Student: The target is toxin RelE1 from Devosia: MPHLAYTDQALRDLQRLRAFLLVKNLRAAARAGETILSYLDALETAPEIGRPLDAKRRELVIPFSNGGYVALYEYLPLENLIVVQSIRHQNEISGG

The starting nanobody, numbered sequentially like the target, is: EVQLVESGGGLVQAGGSLRLSCVASGITISGRTLAWYRQPPGNERDWVATIKPTGTHYADSVKGRFTVSRDNAKNTLYLQMNSLEPEDTATYYCWDYHEIIWGQGTLVTVSS

Structure prediction before any mutation:
């Protein structure tokens, strides 16, 4: 199974998203975090589930509540690696 | 409150060794996925190593030289770094995937 790793941007995105929700609702922040990580962990067993964006990158839609999140990732089968590059709220403008 | 505190960094000559520690509080590290990342001066944070209940994983640049481990009784994650090179100079952070948190980091400087 490929291993899941995060770029510096993806780590900062996770912290930003968690911090935003904590200001509004502690329980919602916990549920959103668990949902995001659960969907990302599923990539280790189904690395090609995300929608192809270009030759290298895929986009994983993570439904949550009235919206959701979008994770941009790259599957590197030769390195046995999945690299999460960024995570955004679905209401943000898609940058791919 | 969940906290991760890294320590053990310092100045070391190329070829030397250091062991970094990450002491956790507010969580129990047993059964969790944790990782080490490093940030070279003026650069982005790079993945170094991950420890899962099922095993360990390493970036190609450190494989064979670094070993990640944990001591559940001390609630502490370790990174043993051997055969250090100047390119290993960075601030090292431990990261908890479940709480989405890392510590303040510990600086490792490898002199030639």
């Amino acid at each position: 199974m490929p291993h899941l790793a995060y770029t510096d941007q993806a780590l900062r995105d996770l912290q930003r998203l968690r911090a935003f929700l904590l200001v509004k609702n502690l329980r919602a922040a916990a549920r959103a975090g668990e949902t995001i990580l659960s969907y990302l962990d599923a990539l280790e067993t189904a690395p090609e589930i995300g929608r192809p964006l270009d030759a290298k990158r895929r986009e994983l839609v993570i439904p949550f509540s009235n919206g959701g999140y979008v994770a941009l990732y790259e599957y590197l089968p030769l390195e046995n690696l999945i690299v999460v590059q960024s995570i955004r709220h679905q209401n943000e403008i898609s940058g791919g | 409150e969940v906290q991760l505190v890294e320590s053990g960094g310092g100045l070391v000559q190329a070829g030397g060794s250091l062991r970094l520690s990450c002491v956790a509080s507010g969580i129990t590290i047993s059964g969790r996925t944790l990782a080490w990342y490093r940030q070279p001066p003026g650069n982005e944070r790079d993945w170094v190593a991950t420890i899962k209940p099922t095993g360990t994983h390493y970036a190609d640049s450190v494989k064979g030289r670094f070993t990640v481990s944990r001591d559940n009784a001390k609630n502490t994650l370790y990174l043993q770094m051997n055969s250090l090179e100047p390119e290993d100079t960075a601030t090292y952070y431990c990261w908890d995937y479940h709480e989405i948190i890392w510590g303040q980091g510990t600086l490792v400087t490898v002199s030639s």

The structures and binding effects we discuss may be plausible, but all are computed rather than measured.

The first round changes binder Ile101, in CDR3, to Val. The isoleucine only grazes target Gln15. What happens?

Tutor: The edit is predicted to be neutral, so the starting design remains the baseline, the best so far. Val101 makes no lasting target contact, which suggests little depends on the missing carbon. Elsewhere, binder Tyr97 gains a hydrogen bond to the backbone of target Leu37 and contact with target Asp41.

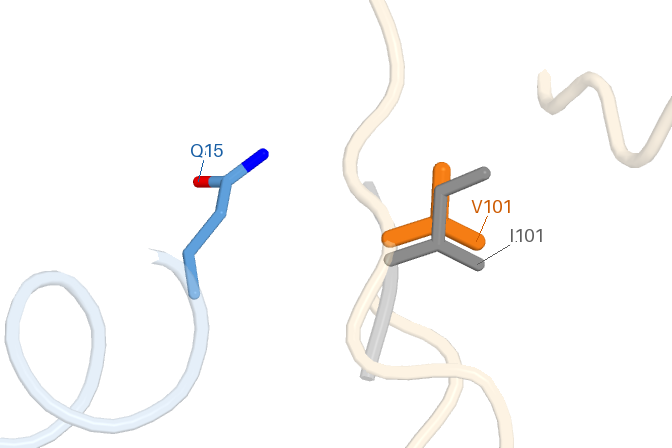
Ile101 to Val beside target Gln15, with the old side chain gray, the new one orange and the target residue blue. Only one of the repeated predictions is pictured each time, with dashes for its possible hydrogen bonds; some don't hold up in repeat predictions, and the text doesn't count them.

Student: What about Gly55 to Ser with His57 to Ser, in CDR2? Gly55 has no regular partner, while His57 rests against target His3.

Tutor: Together they are predicted to be beneficial, and both enter the baseline. Ser55 still has no partner, and Ser57 keeps the His3 contact. Binder Lys52 gains a salt bridge to target Asp41, binder Trp95 meets target Gln15, and binder Thr50 stops packing against His3. A smaller residue at 57 may let the surfaces settle differently, but neither edit can be credited alone.

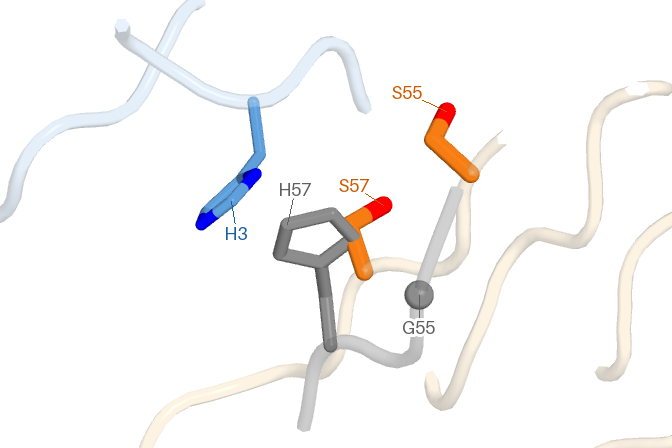
Gly55 to Ser and His57 to Ser, with target His3.

Student: Binder Ile100, in CDR3, lies against Leu14, Gln15 and Arg18 on a target helix. How does Ile100 to Lys fare?

Tutor: It is predicted to be strongly deleterious. Lys100 still touches Leu14 and Arg18 and makes a backbone hydrogen bond with Gln15. However, binder Tyr37 loses its hydrogen bond to the backbone of target Tyr6, and binder Arg45 loses its hydrogen bond and salt bridge to target Asp8. A positive charge beside Arg18 may push the binder out of position.

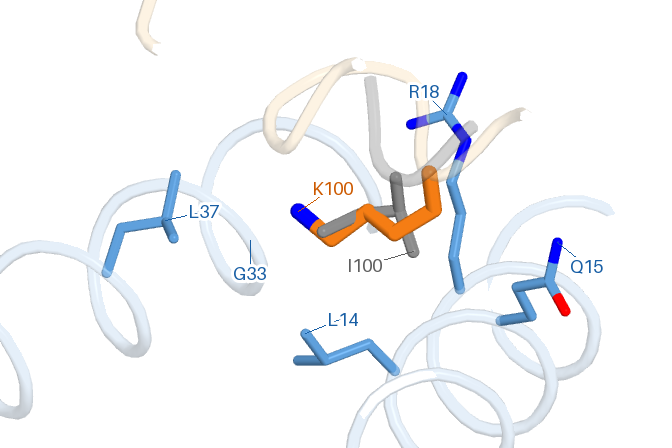
Ile100 to Lys, with target Leu14, Gln15 and Arg18.

Student: And Trp95 to Thr? This CDR3 tryptophan sits against target Leu11 and Gln15.

Tutor: That edit is predicted to be deleterious. Thr95 has no persistent target contact, binder Glu44 leaves target Asp8, and target Arg18 loses its backbone hydrogen bond with binder Glu99 and its packing with Ile100. Threonine is probably too small to replace the broad ring over Leu11.

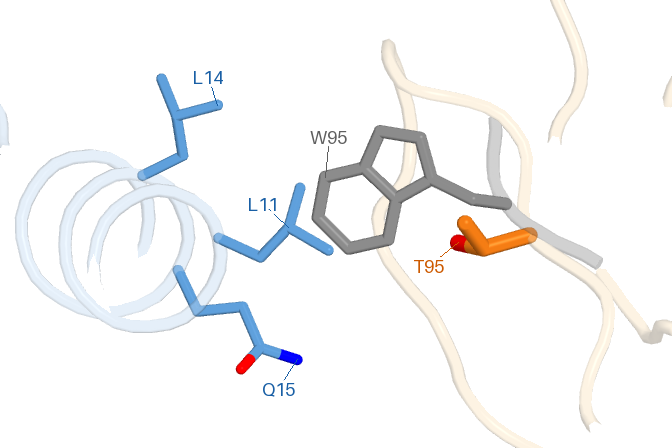
Trp95 to Thr, with target Leu11, Leu14 and Gln15.

Student: Binder Lys52, in CDR2, forms salt bridges with target Asp41 and Glu44. What does Lys52 to Ser do?

Tutor: The predicted effect is strongly deleterious. Ser52 holds neither acid, and no other contacts change. The likely cause is therefore direct: a short, uncharged side chain cannot pair with this acidic patch.

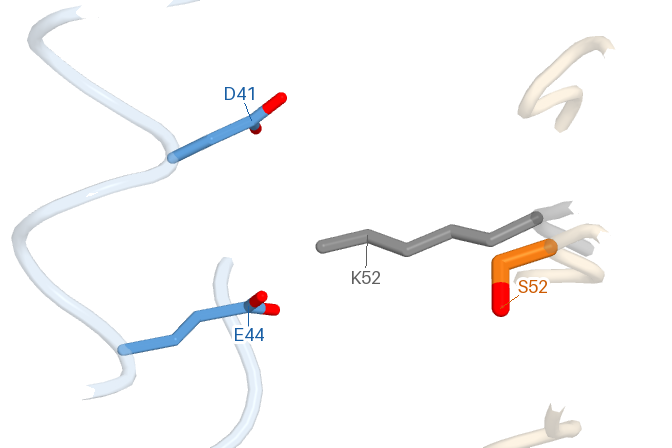
Lys52 to Ser, with target Asp41 and Glu44.

Student: This round combines Ser57 to Pro with Tyr97 to Ile. Ser57 touches target His3, and Tyr97, in CDR3, touches target Tyr6 and Leu37.

Tutor: The pair is predicted to be neutral, and the baseline stands. Both new residues keep those partners. Binder Trp95 trades target Gln15 for Tyr6, and binder Lys52 loses its bridge to Asp41. Isoleucine may pack about as well as tyrosine here, though the edits could also offset each other.

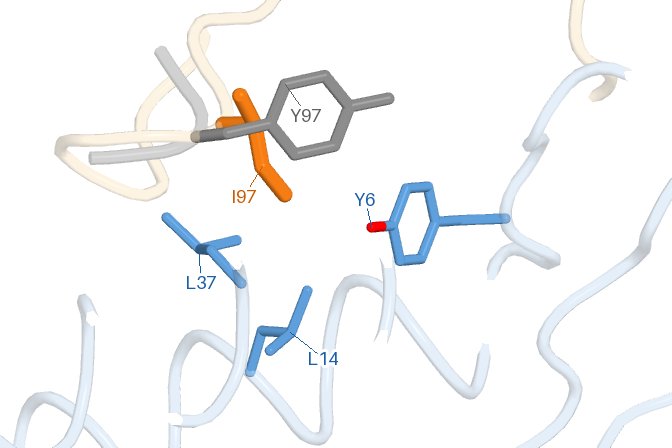
Tyr97 to Ile, with target Tyr6, Leu14 and Leu37.

Student: So binder Tyr97 still lies against target Tyr6 and Leu37. What about Tyr97 to Arg?

Tutor: This is predicted to be beneficial, and Arg97 joins the baseline. It packs against Leu37, hydrogen bonds to that residue's backbone and forms a salt bridge with target Asp41, which binder Lys52 gives up. Trp95 again shifts from Gln15 to Tyr6. Arginine seems to suit both neighbors, offering a hydrocarbon stem to the leucine and a positive tip to the acid.

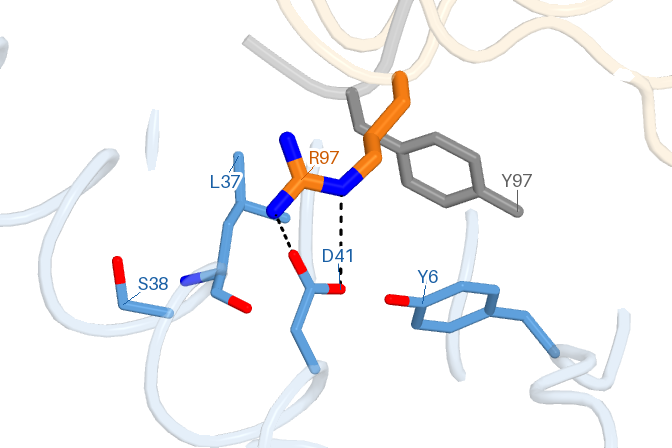
Tyr97 to Arg, with target Tyr6, Leu37, Ser38 and Asp41.

Student: How about Ile100 to Phe, where the isoleucine meets target Leu14, Gln15 and Arg18?

Tutor: The prediction is neutral, so Ile100 stays. The ring keeps Leu14 and Arg18, leaves Gln15 and reaches target Gly33 and Leu37. There appears to be room for it, but the wider reach brings no evident advantage.

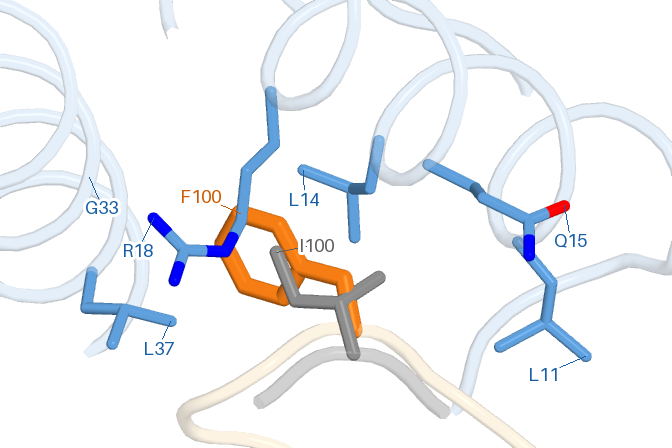
Ile100 to Phe, with target Leu14, Arg18, Gly33 and Leu37.

Student: Binder Ser57 rests on target His3. What comes of Ser57 to Leu?

Tutor: Leucine is predicted to be deleterious there. It still touches His3, while binder Ile100 loses contact with target Gln15. Extra bulk at 57 may shift the binder without supplying a new partner.

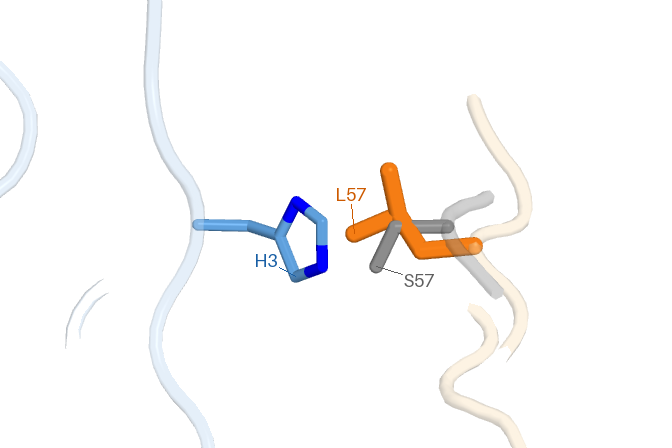
Ser57 to Leu, with target His3.

Student: Binder Arg97 has packing and a hydrogen bond with target Leu37, plus the Asp41 salt bridge. What does Arg97 to Val give?

Tutor: A change predicted to be strongly deleterious. Val97 retains only the Leu37 packing, and binder Glu99 loses its salt bridge to target Arg18. Nonpolar contact alone apparently cannot replace arginine's polar interactions.

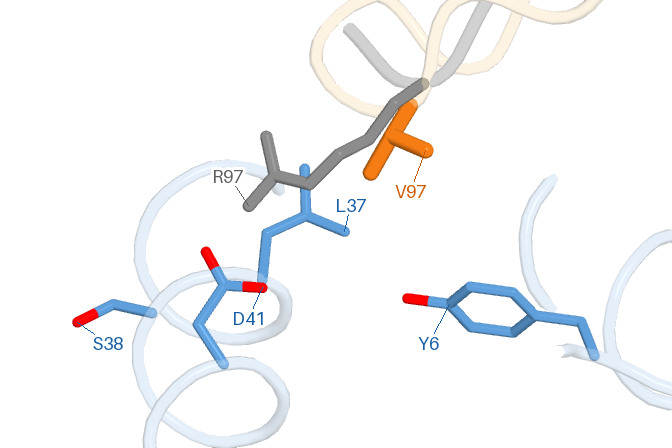
Arg97 to Val, with target Tyr6, Leu37 and Asp41.

Student: And Arg97 to Gly, starting from those same contacts with target Leu37 and Asp41?

Tutor: It is predicted to be deleterious, though less so than valine. Gly97 hardly reaches Leu37, but binder Lys52 regains its bridge to Asp41. Giving that acid another partner may soften the loss.

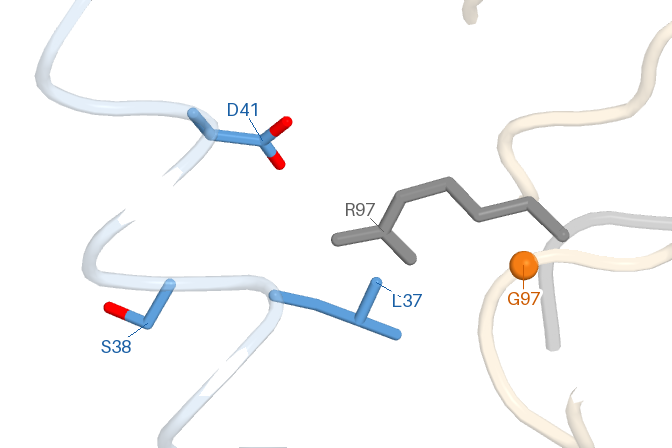
Arg97 to Gly, with target Leu37, Ser38 and Asp41.

Student: Now Arg97 to Ser comes with Ile100 to Gln. The arginine engages target Leu37 and Asp41, and the isoleucine target Leu14, Gln15 and Arg18.

Tutor: This combination is predicted to be strongly deleterious. Ser97 merely brushes Leu37, Gln100 keeps Leu14 and Arg18, and binder Trp102 comes away from Gln15. The missing Asp41 salt bridge probably matters, but the round cannot separate the two edits.

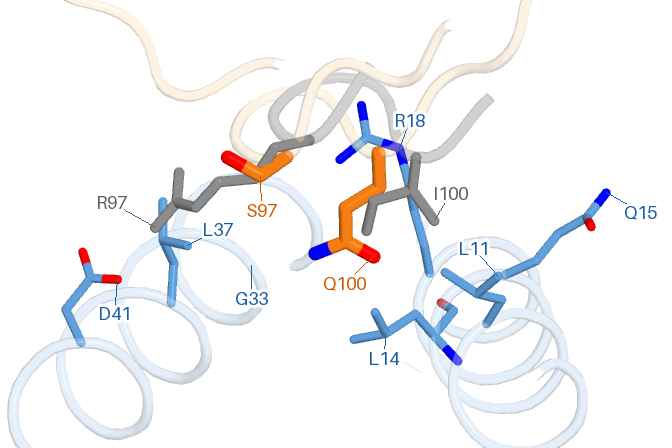
Arg97 to Ser and Ile100 to Gln, with target Leu14, Gln15, Arg18, Leu37 and Asp41.

Student: What about Arg97 to Met, again replacing the side chain that spans target Leu37 and Asp41?

Tutor: Methionine is also predicted to be strongly deleterious. It lies against Leu37 but makes neither the hydrogen bond nor the salt bridge. Since it is long and flexible like arginine, this points to the charged tip as the valuable part.

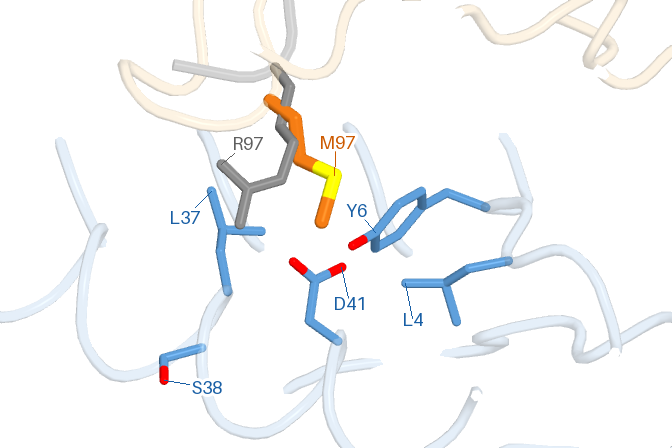
Arg97 to Met, with target Tyr6, Leu37 and Asp41.

Student: Next is Lys52 to His with Ser57 to Gln. In this baseline, Lys52 pairs with target Glu44 and Ser57 touches target His3.

Tutor: Jointly, they are predicted to be strongly deleterious. Gln57 keeps His3, but His52 has no stable target contact. Histidine is shorter than lysine and mostly uncharged, so the lost bridge is a likely cause, as with serine at 52. Bulk at 57 may contribute too.

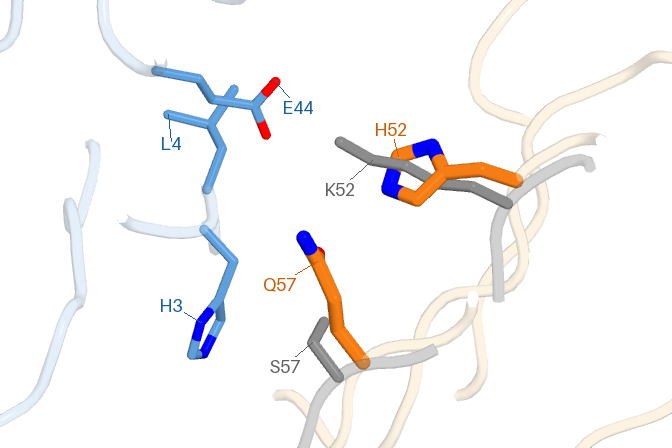
Lys52 to His and Ser57 to Gln, with target His3, Leu4 and Glu44.

Student: Binder Ile100 still contacts target Leu14, Gln15 and Arg18. How does Ile100 to Ala fare?

Tutor: It is predicted to be beneficial and becomes part of the baseline. Ala100 keeps Leu14 and Arg18, and binder Trp102 gains contact with target Arg12, although Arg97 loses its hydrogen bond to the Leu37 backbone. A methyl group may let the loop sit more comfortably against the helix. Phenylalanine matches isoleucine, however, so size alone is not the explanation.

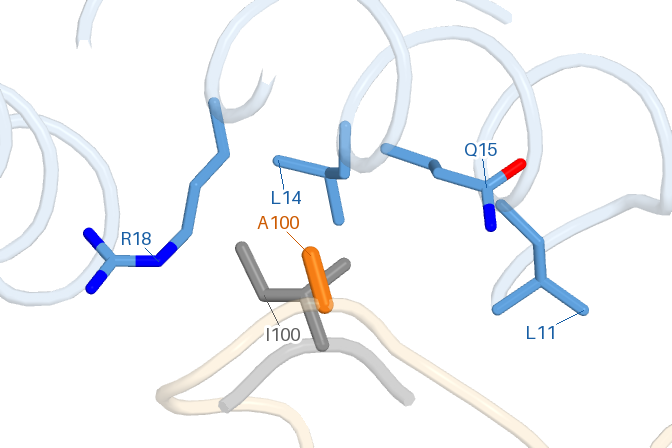
Ile100 to Ala, with target Leu11, Leu14, Gln15 and Arg18.

Student: With binder Ala100 against target Leu14 and Arg18, what does Ala100 to Leu do?

Tutor: The edit is predicted to be strongly deleterious. Leu100 has the same partners, but binder Trp95 loses target Leu14 and binder Trp102 loses target Arg12. Leucine's branched shape may keep the tryptophans from seating well.

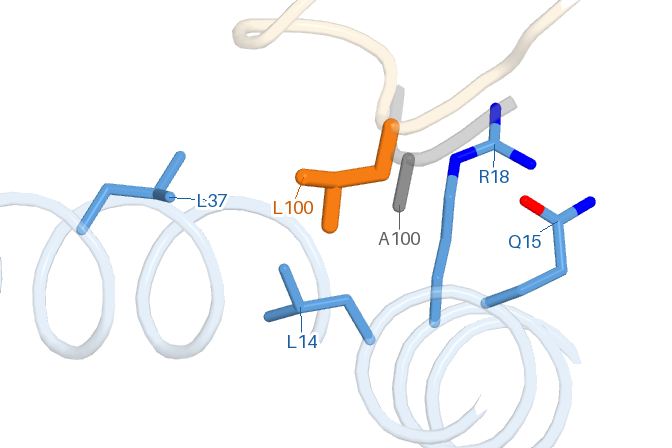
Ala100 to Leu, with target Leu14, Gln15, Arg18 and Leu37.

Student: And Ser57 to Gly with His98 to Leu? Ser57 contacts target His3, while His98, in CDR3, only skims target Arg18 and Leu37.

Tutor: These are predicted to be neutral, leaving the baseline unchanged. Leu98 remains just as peripheral. Gly57 scarcely meets His3, but binder Trp47 now lies against it, perhaps compensating.

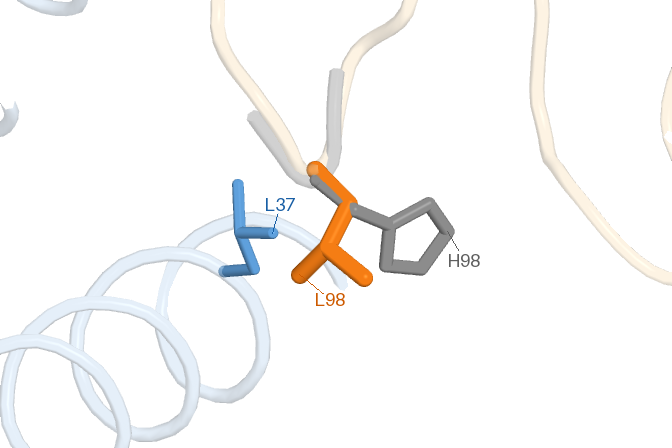
His98 to Leu, with target Leu37.

Student: Which design is best overall?

Tutor: The one carrying Gly55 to Ser, His57 to Ser, Tyr97 to Arg and Ile100 to Ala. Together these edits are predicted to be strongly beneficial relative to the start, and the interface is modelled with confidence.

Its sequence is: EVQLVESGGGLVQAGGSLRLSCVASGITISGRTLAWYRQPPGNERDWVATIKPTSTSYADSVKGRFTVSRDNAKNTLYLQMNSLEPEDTATYYCWDRHEAIWGQGTLVTVSS

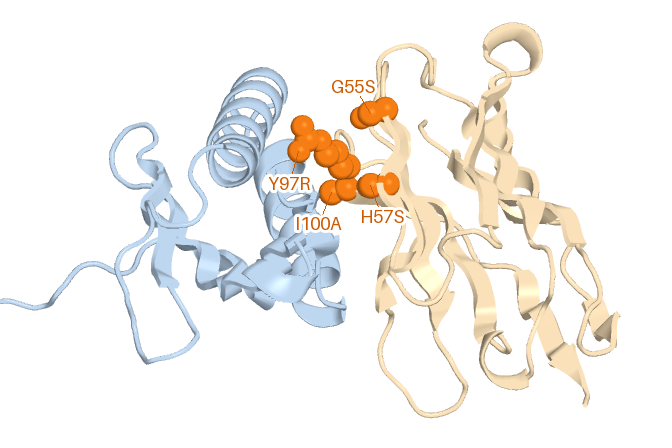
The final complex, with the target pale blue, the binder pale orange and the side chains that differ from the start as orange spheres.

Student: What does this target want from a binder?

Tutor: The predictions favor long, positive side chains facing its acidic patch: binder Lys52 for target Glu44, and binder Arg97 for target Asp41 and the adjacent Leu37. They also favor a broad aromatic ring at binder 95, covering target Tyr6, Leu11 and Leu14. Alanine does best at 100, against target Leu14 and Arg18, and a small residue such as serine suits 57, beside target His3.

Other modelled contacts are untested by edits. In the binder's framework, Tyr37 hydrogen bonds to the backbone of target Tyr6, Arg45 pairs with target Asp8, Trp47 covers target Ala5 and Leu81, and Trp102 lies along target Leu11, Arg12 and Gln15. In CDR3, Glu99 pairs with target Arg18.

The predictions argue against removing the charge at 52 or 97, shrinking Trp95 to threonine, placing leucine at 57, or placing lysine or leucine at 100.